The target is a DUF192 domain-containing protein from Pseudomonadota.

Target sequence: MSLLFLAGPSQASEEVVRLPVEQVIVTTDRGDIAFATEIATTDETRSRGLMFRRSMGEREAMLFHWPSPRLVSMWMRNTYLSLDMLFVAADGLVVHVQANTVPQSLDVLSAGREVTAVMELVAGTAAKLGIRPGSRLKHRFFNGS

Starting minibinder, 70 residues: MERVIVEVYEVEGQTILNLFGPVKASKSGNNFELYQNGKKFIVRKAEKLDDKHYLFSFKDRTFLIKIIKQ

Predicted structure:
């Protein structure tokens, strides 16, 4: 049956999903940097993440957010872009930076402590802009707004 | 059966949530017996991603077994 040949569901699952964009500011020793940031706050949106993305701009990001602190790990399965991952505490403090992640790696990457958010940037961005542990995110998710 | 030490995670796409471990496990091919708190959990036909990473499904949820010592 030719219809079965044309109806491959696995290909549809690899489509890029875009999320609503909000500004997130990262405060560093060198000043504030604004990122146009896709916001992932549900199980479904966090699940997709940046998987299957082929490009991202230097001032674009994705912010994964959980309503309570938890032990979060990330990996690079089905993820083609090399990324910098910022692990962020409930008050917006960057507690760990996992720089230059390896595309499609199965390594489990974590901060080793509870966080409420992970912000993903194009690899090299953190080093270029001076984003380090101790930098702070400004956004409605942090510091009670 | 090969004895291994594993960590177990729930997989939500790019995010992975630590469930428990390190724990002792027994491995035979793609089958695992996990031991936690005196209880045994049976995993059959895990999907091998590489020598140290296996996926399994339970009640429509996806889990990762990461072997950290063999």
């Amino acid at each position: 049956m030719s219809l079965l040949f044309l109806a491959g569901p696995s290909q549809a699952s690899e489509e890029v999903v875009r999320l609503p964009v909000e500004q997130v500011i990262v405060t560093t020793d060198r000043g504030d940097i604004a990122f146009a940031t896709e916001i992932a706050t549900t199980d479904e949106t966090r699940s997709r993440g940046l998987m299957f993305r082929r490009s991202m701009g230097e001032r674009e990001a994705m912010l994964f957010h959980w309503p309570s602190p938890r032990l979060v790990s990330m990996w690079m399965r089905n993820t083609y872009l090399s990324l910098d991952m910022l692990f962020v505490a409930a008050d917006g403090l960057v507690v760990h930076v996992q720089a230059n992640t390896v595309p499609q790696s199965l390594d489990v990457l974590s901060a080793g402590r509870e966080v409420t958010a992970v912000m993903e940037l194009v690899a090299g961005t953190a080093a270029k802009l001076g984003i380090r542990p101790g930098s702070r995110l400004k956004h409605r998710f942090f510091n009670g707004s | 059966m090969e004895r291994v030490i594993v960590e177990v995670y729930e997989v939500e796409g790019q995010t992975i949530l630590n469930l428990f471990g390190p724990v002792k496990a027994s491995k035979s091919g793609n089958n695992f017996e996990l031991y936690q708190n005196g209880k045994k959990f049976i995993v059959r036909k895990a999907e091998k991603l590489d020598d140290k990473h296996y996926l399994f499904s339970f009640k429509d949820r996806t889990f990762l077994i990461k072997i950290i010592k063999q």

Every structure and binding change here is a model's prediction rather than an experimental observation.

We begin with E47D, in the binder's sixth strand, where the glutamate only grazes target R77. In complex with the target, this variant is predicted to be affinity-neutral. The shorter aspartate brushes target A7 and G8 instead, so one marginal contact seems simply to replace another. The starting design remains our reference, the best design so far.

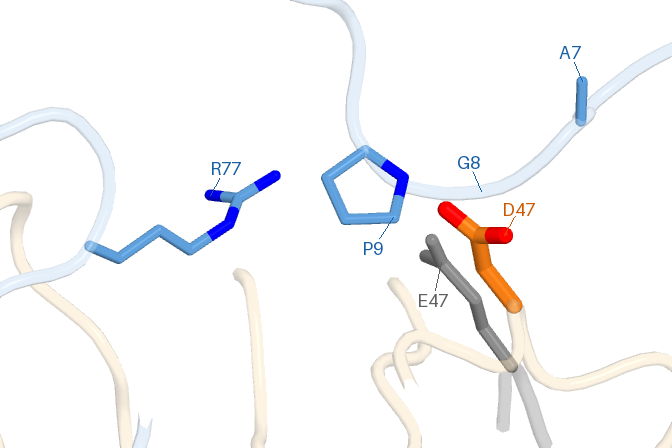
E47D near target A7, G8, P9 and R77, with the old side chain gray, the new one orange and target residues blue. These views use one predicted model apiece and draw its polar contacts as dashes; the text counts only contacts that most of the models share.

Next is I16H, in the second strand. The isoleucine pairs its backbone with target S73 and rests against S73 and W75. The variant is predicted to bind less strongly than the reference. Histidine keeps those contacts and reaches target V108, as does binder K66, so lost contacts are not the explanation. Perhaps a polar ring suits this largely hydrophobic patch poorly.

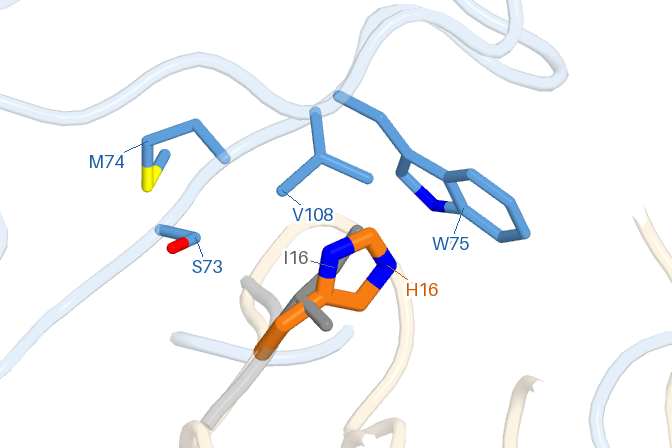
I16H with target S73, M74, W75 and V108.

Now take V11L, G13Y and N18V together. Binder V11 leans on target W75, the loop residue G13 makes backbone hydrogen bonds to target S47 and W75, and N18 has no lasting partner. Next to the reference, this variant is expected to bind far worse. The model cannot place it on the target with confidence. Tyrosine might crowd the loop, but we cannot single out any one mutation.

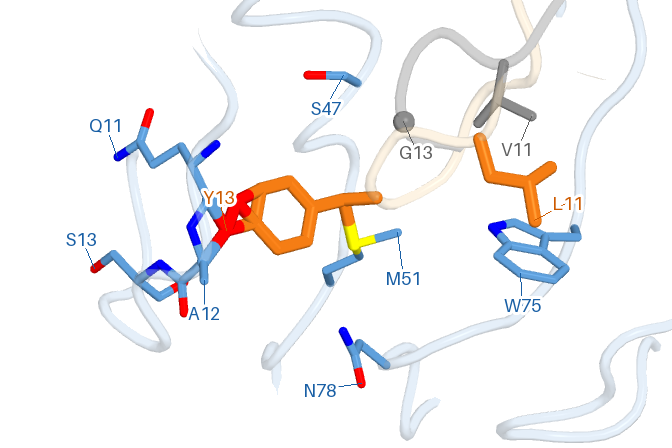
G13Y and V11L with target residues including S47, M51, W75 and N78.

L49F changes a sixth-strand leucine that nestles against target W75, R77 and L106. Its predicted affinity is severely compromised. Phenylalanine retains only L106, and the binder moves on the target: binder T15 leaves target W66, and binder H53 loses its hydrogen bond to the L106 backbone. The ring probably fits poorly in the leucine's space.

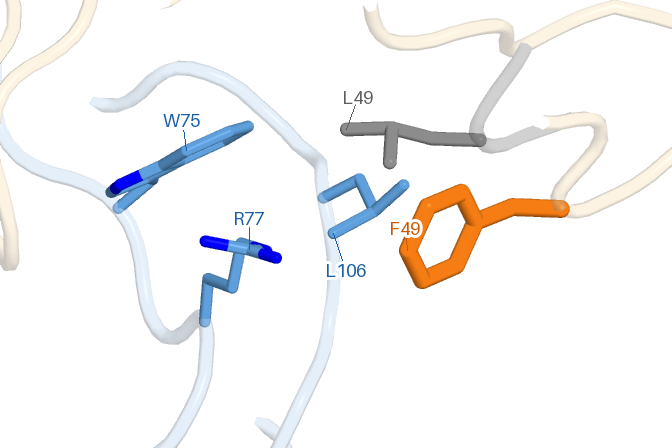
L49F with target W75, R77 and L106.

The next variant combines T15I, I16T and H53M. Binder T15 lies against target R46, F64, W66 and M74, I16 against target S73 and W75, and H53 is bonded to target L106. Following these mutations, predicted binding is essentially unaltered. Isoleucine keeps the same neighbors, threonine adds a hydrogen bond to the S73 backbone, and methionine touches L106 without bonding to it. Each may be tolerated, or their effects may cancel. We keep the reference.

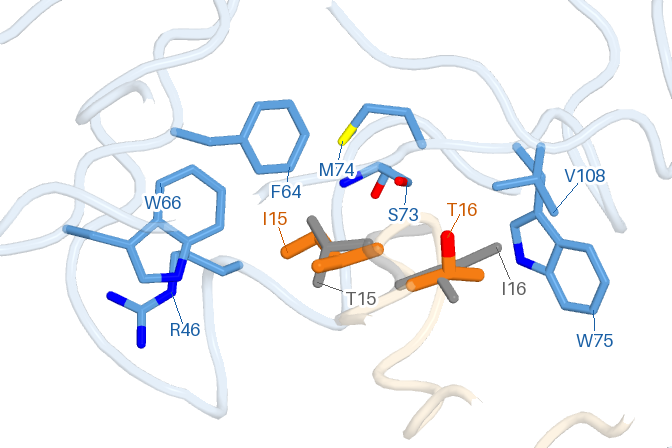
T15I and I16T with target R46, F64, W66, S73, M74, W75 and V108.

With L55E we move to the seventh strand, where the leucine only skims target W75 and R77. As I read the prediction, this is a large loss for binding. The glutamate does form a salt bridge with R77, but binder T15 comes away from target F64 and W66. A charge here may disturb how the binder sits, costing more than the ion pair returns.

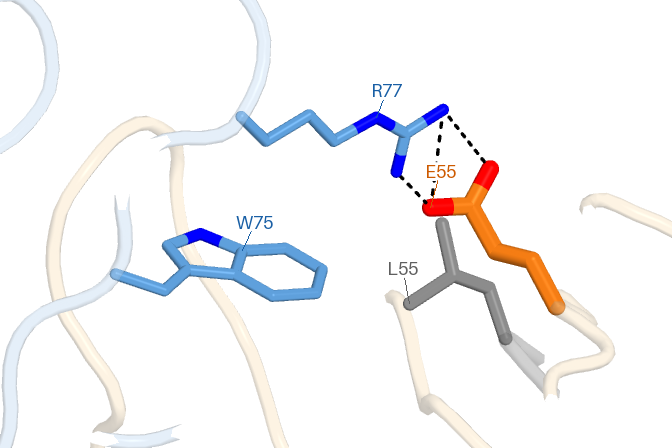
L55E with target W75 and R77.

L49I returns to the leucine touching target W75, R77 and L106. In the modelled complex, it is a strongly affinity-reducing change. As with phenylalanine, only L106 stays in contact, the binder is displaced, and the same contacts at binder T15 and H53 go. Isoleucine is leucine's isomer, branched nearer the backbone, so this site appears to care about shape as well as hydrophobicity.

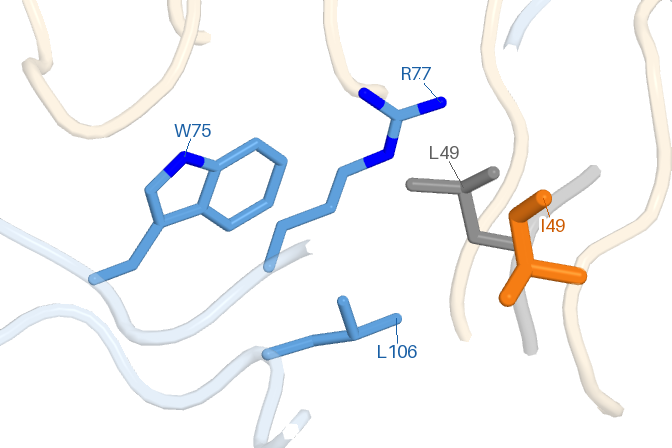
L49I with target W75, R77 and L106.

I16L makes the opposite swap, at the isoleucine beside target S73 and W75. The variant is predicted to bind much more strongly, and it becomes the reference. Leucine keeps the backbone pairing and reaches target V108, along with binder K66. Binder Q14 gains a hydrogen bond to the W75 backbone, while G13 and Q14 let go of target S47. Histidine also reached V108, so the likelier advantage is how well leucine's nonpolar shape fits here.

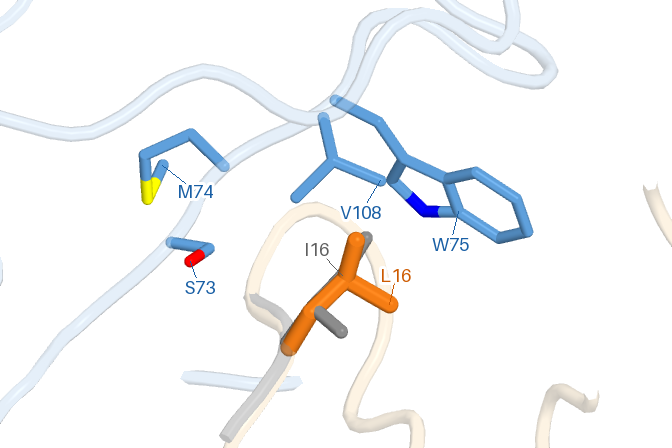
I16L with target S73, M74, W75 and V108.

On that background come L16H, R44L and K45I. Binder L16 touches target S73, W75 and V108, while R44 and K45 sit in a loop with no regular target contact. Compared with the reference, the variant is expected to bind far worse. Histidine keeps leucine's neighbors, the loop stays unengaged, and binder Q14 trades its added W75 bond for one to target S47. Given I16H, I suspect the histidine, though the loop mutations may contribute.

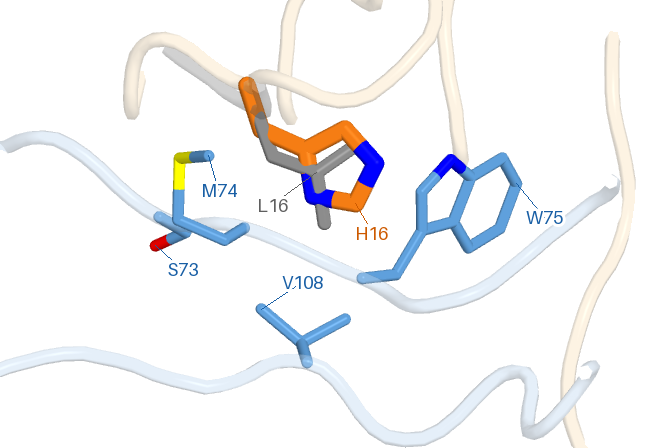
L16H with target S73, M74, W75 and V108.

K45E, on its own, reverses the charge of that unengaged loop lysine. Predicted affinity is about unchanged, and the reference stands. The glutamate finds no steady partner either, which is probably why its charge matters so little.

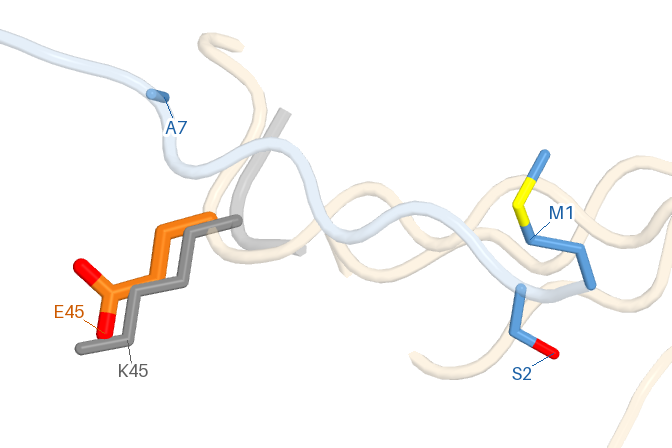
K45E with target M1, S2 and A7.

Q14R lies in the loop between the binder's first two strands. The glutamine touches target M51 and M74 and hydrogen-bonds to target E120 and the backbones of L50 and W75. Following this mutation, predicted binding is enhanced, and we have a new reference. Arginine forms a salt bridge with E120 and a hydrogen bond to target T79, while the backbones of binder residues 12 to 14 all bond to target S47. Some contacts lapse, including binder L49 with W75, but the better-anchored loop plausibly outweighs them.

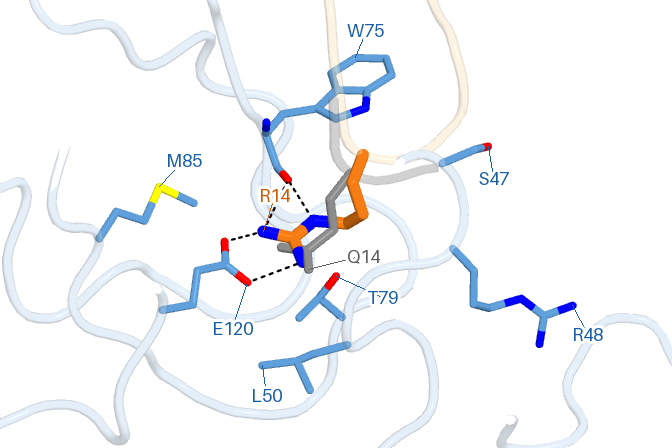
Q14R with target S47, R48, L50, W75, T79, M85 and E120.

T15V, L17Y and N18P all fall along the second strand. Binder T15 now touches target R46, W66 and M74, L17 just reaches target R70 and L71, and N18 is free of the target. To my eye, the prediction is a gain for binding, and all three mutations carry forward. Valine keeps threonine's neighbors. Tyrosine hydrogen-bonds to W66 and lies against W66, R70 and V72, proline meets L71, and binder L49 regains target W75. The longer contact surface is a likely reason, although the credit belongs to the group.

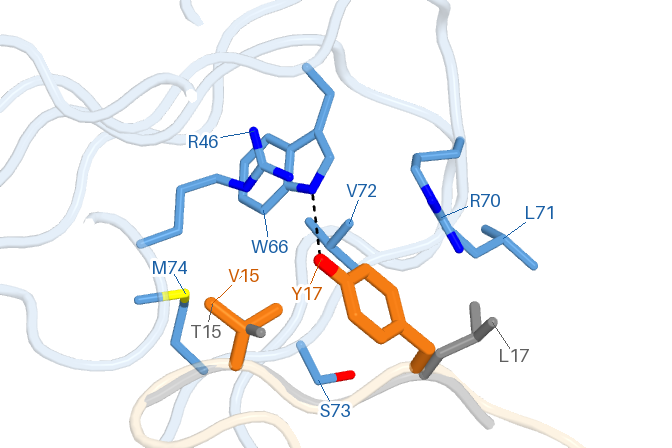
T15V and L17Y with target R46, W66, R70, L71, V72, S73 and M74.

R14I replaces the arginine that bonds to target E120 and T79. In the complex, this is predicted to be roughly affinity-neutral, so arginine stays. Isoleucine gives up those bonds but preserves the backbone pairing with target S47 and W75, and settles among target M51, F64, W75 and M76. Hydrophobic contact can apparently stand in for the salt bridge.

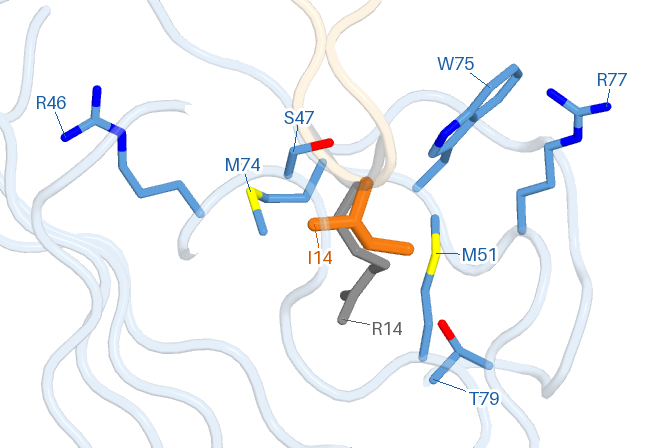
R14I with target R46, S47, M51, M74, W75, R77 and T79.

Now consider Y17D, L49Y and L55N. Binder Y17 engages target W66, R70 and V72, L49 meets target W75, R77 and L106, and L55 sits at the fringe of W75 and R77. The variant is predicted to bind much less strongly than the reference. Aspartate is left with a salt bridge to R70, the new tyrosine keeps leucine's neighbors and hydrogen-bonds to R77, and asparagine loses touch. The binder shifts, and its P18 leaves target L71. Earlier results cast suspicion on positions 49 and 55, but losing the ring at 17 could matter too.

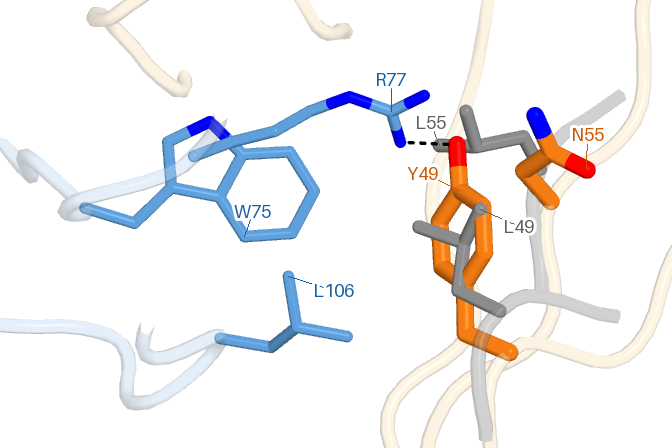
L49Y and L55N with target W75, R77 and L106.

K66A trims an eighth-strand lysine that rests on target V108. Next to the reference, it is expected to bind about equally well, and it is not carried forward. Alanine no longer reaches the target, but binder L16 picks up V108 while leaving target M74. The lysine's contact seems dispensable.

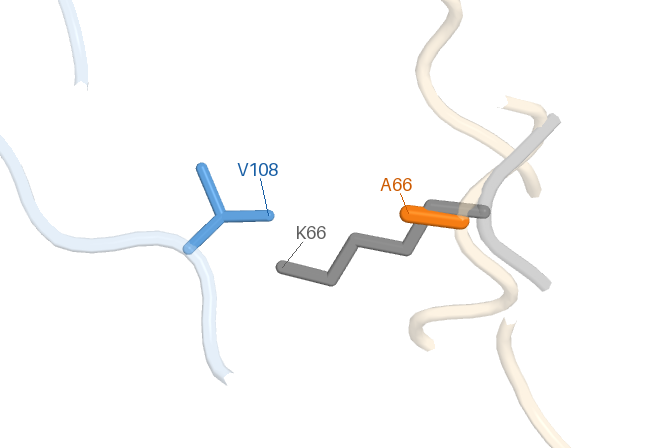
K66A with target V108.

G13T adds a side chain to the loop glycine, whose backbone bonds to target S47 and W75. Predicted affinity is compromised. Threonine touches S47 and target M51 and keeps the W75 bond, but the backbone bonds from binder residues 12 to 14 to S47 disappear. Glycine probably permits a turn, or a close approach, that a branched residue hinders.

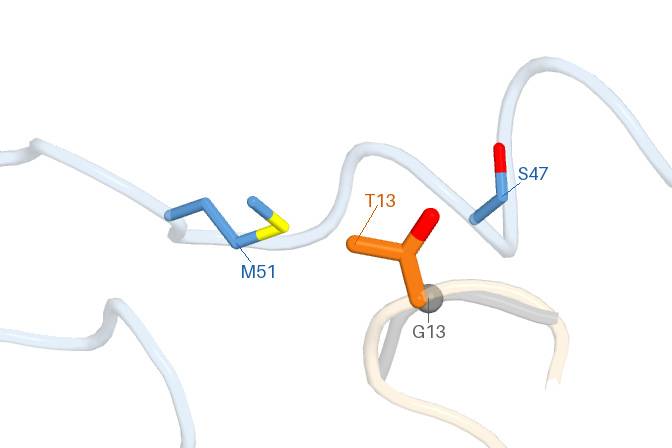
G13T with target S47 and M51.

H53N alters the seventh-strand histidine that touches target L106 and hydrogen-bonds to its backbone. Following the mutation, predicted binding is much the same, and the reference holds. Asparagine keeps the contact without the bond, as methionine did, which suggests that this bond contributes little.

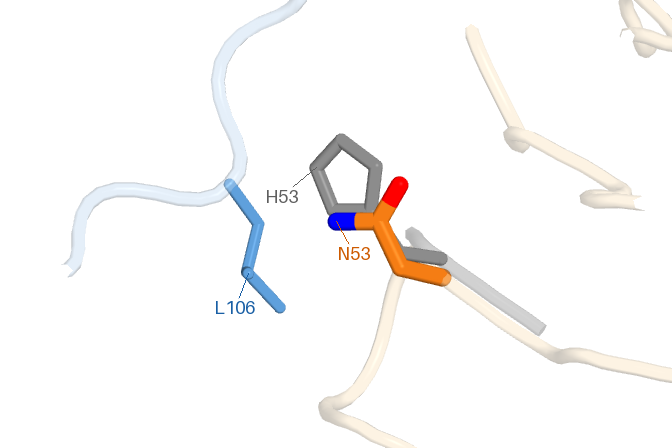
H53N with target L106.

The best design overall therefore carries Q14R, T15V, I16L, L17Y and N18P. It is predicted to bind far better than the starting design, with a confidently modelled interface.

Final sequence: MERVIVEVYEVEGRVLYPLFGPVKASKSGNNFELYQNGKKFIVRKAEKLDDKHYLFSFKDRTFLIKIIKQ

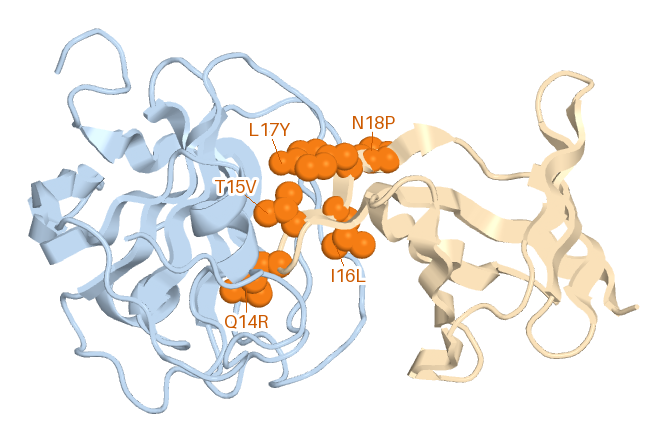
The final complex, with the target pale blue, the binder pale orange and side chains that differ from the start as orange spheres.

So what does this target want? The predictions favor a binder whose loop and second strand, positions 13 to 18, make backbone hydrogen bonds to target S47, S73 and W75. They favor glycine at 13 and, at 14, either arginine reaching target E120 or isoleucine against the nearby hydrophobic residues. Position 16 does best with leucine, beside target W75. Valine, tyrosine and proline at 15, 17 and 18 are favored as a set, covering target W66, M74 and R70 to V72. Across the sheet, leucine is preferred at 49, against target W75, R77 and L106, and at 55, while binder positions 45, 47, 53 and 66 tolerate the changes tried.

The predictions argue against larger residues at binder position 13, histidine at 16, aromatic residues or isoleucine at 49, and polar residues at 55. They also warn against trading a well-fitted hydrophobic side chain for a salt bridge, since here shape appears to count for more than an added charge pair.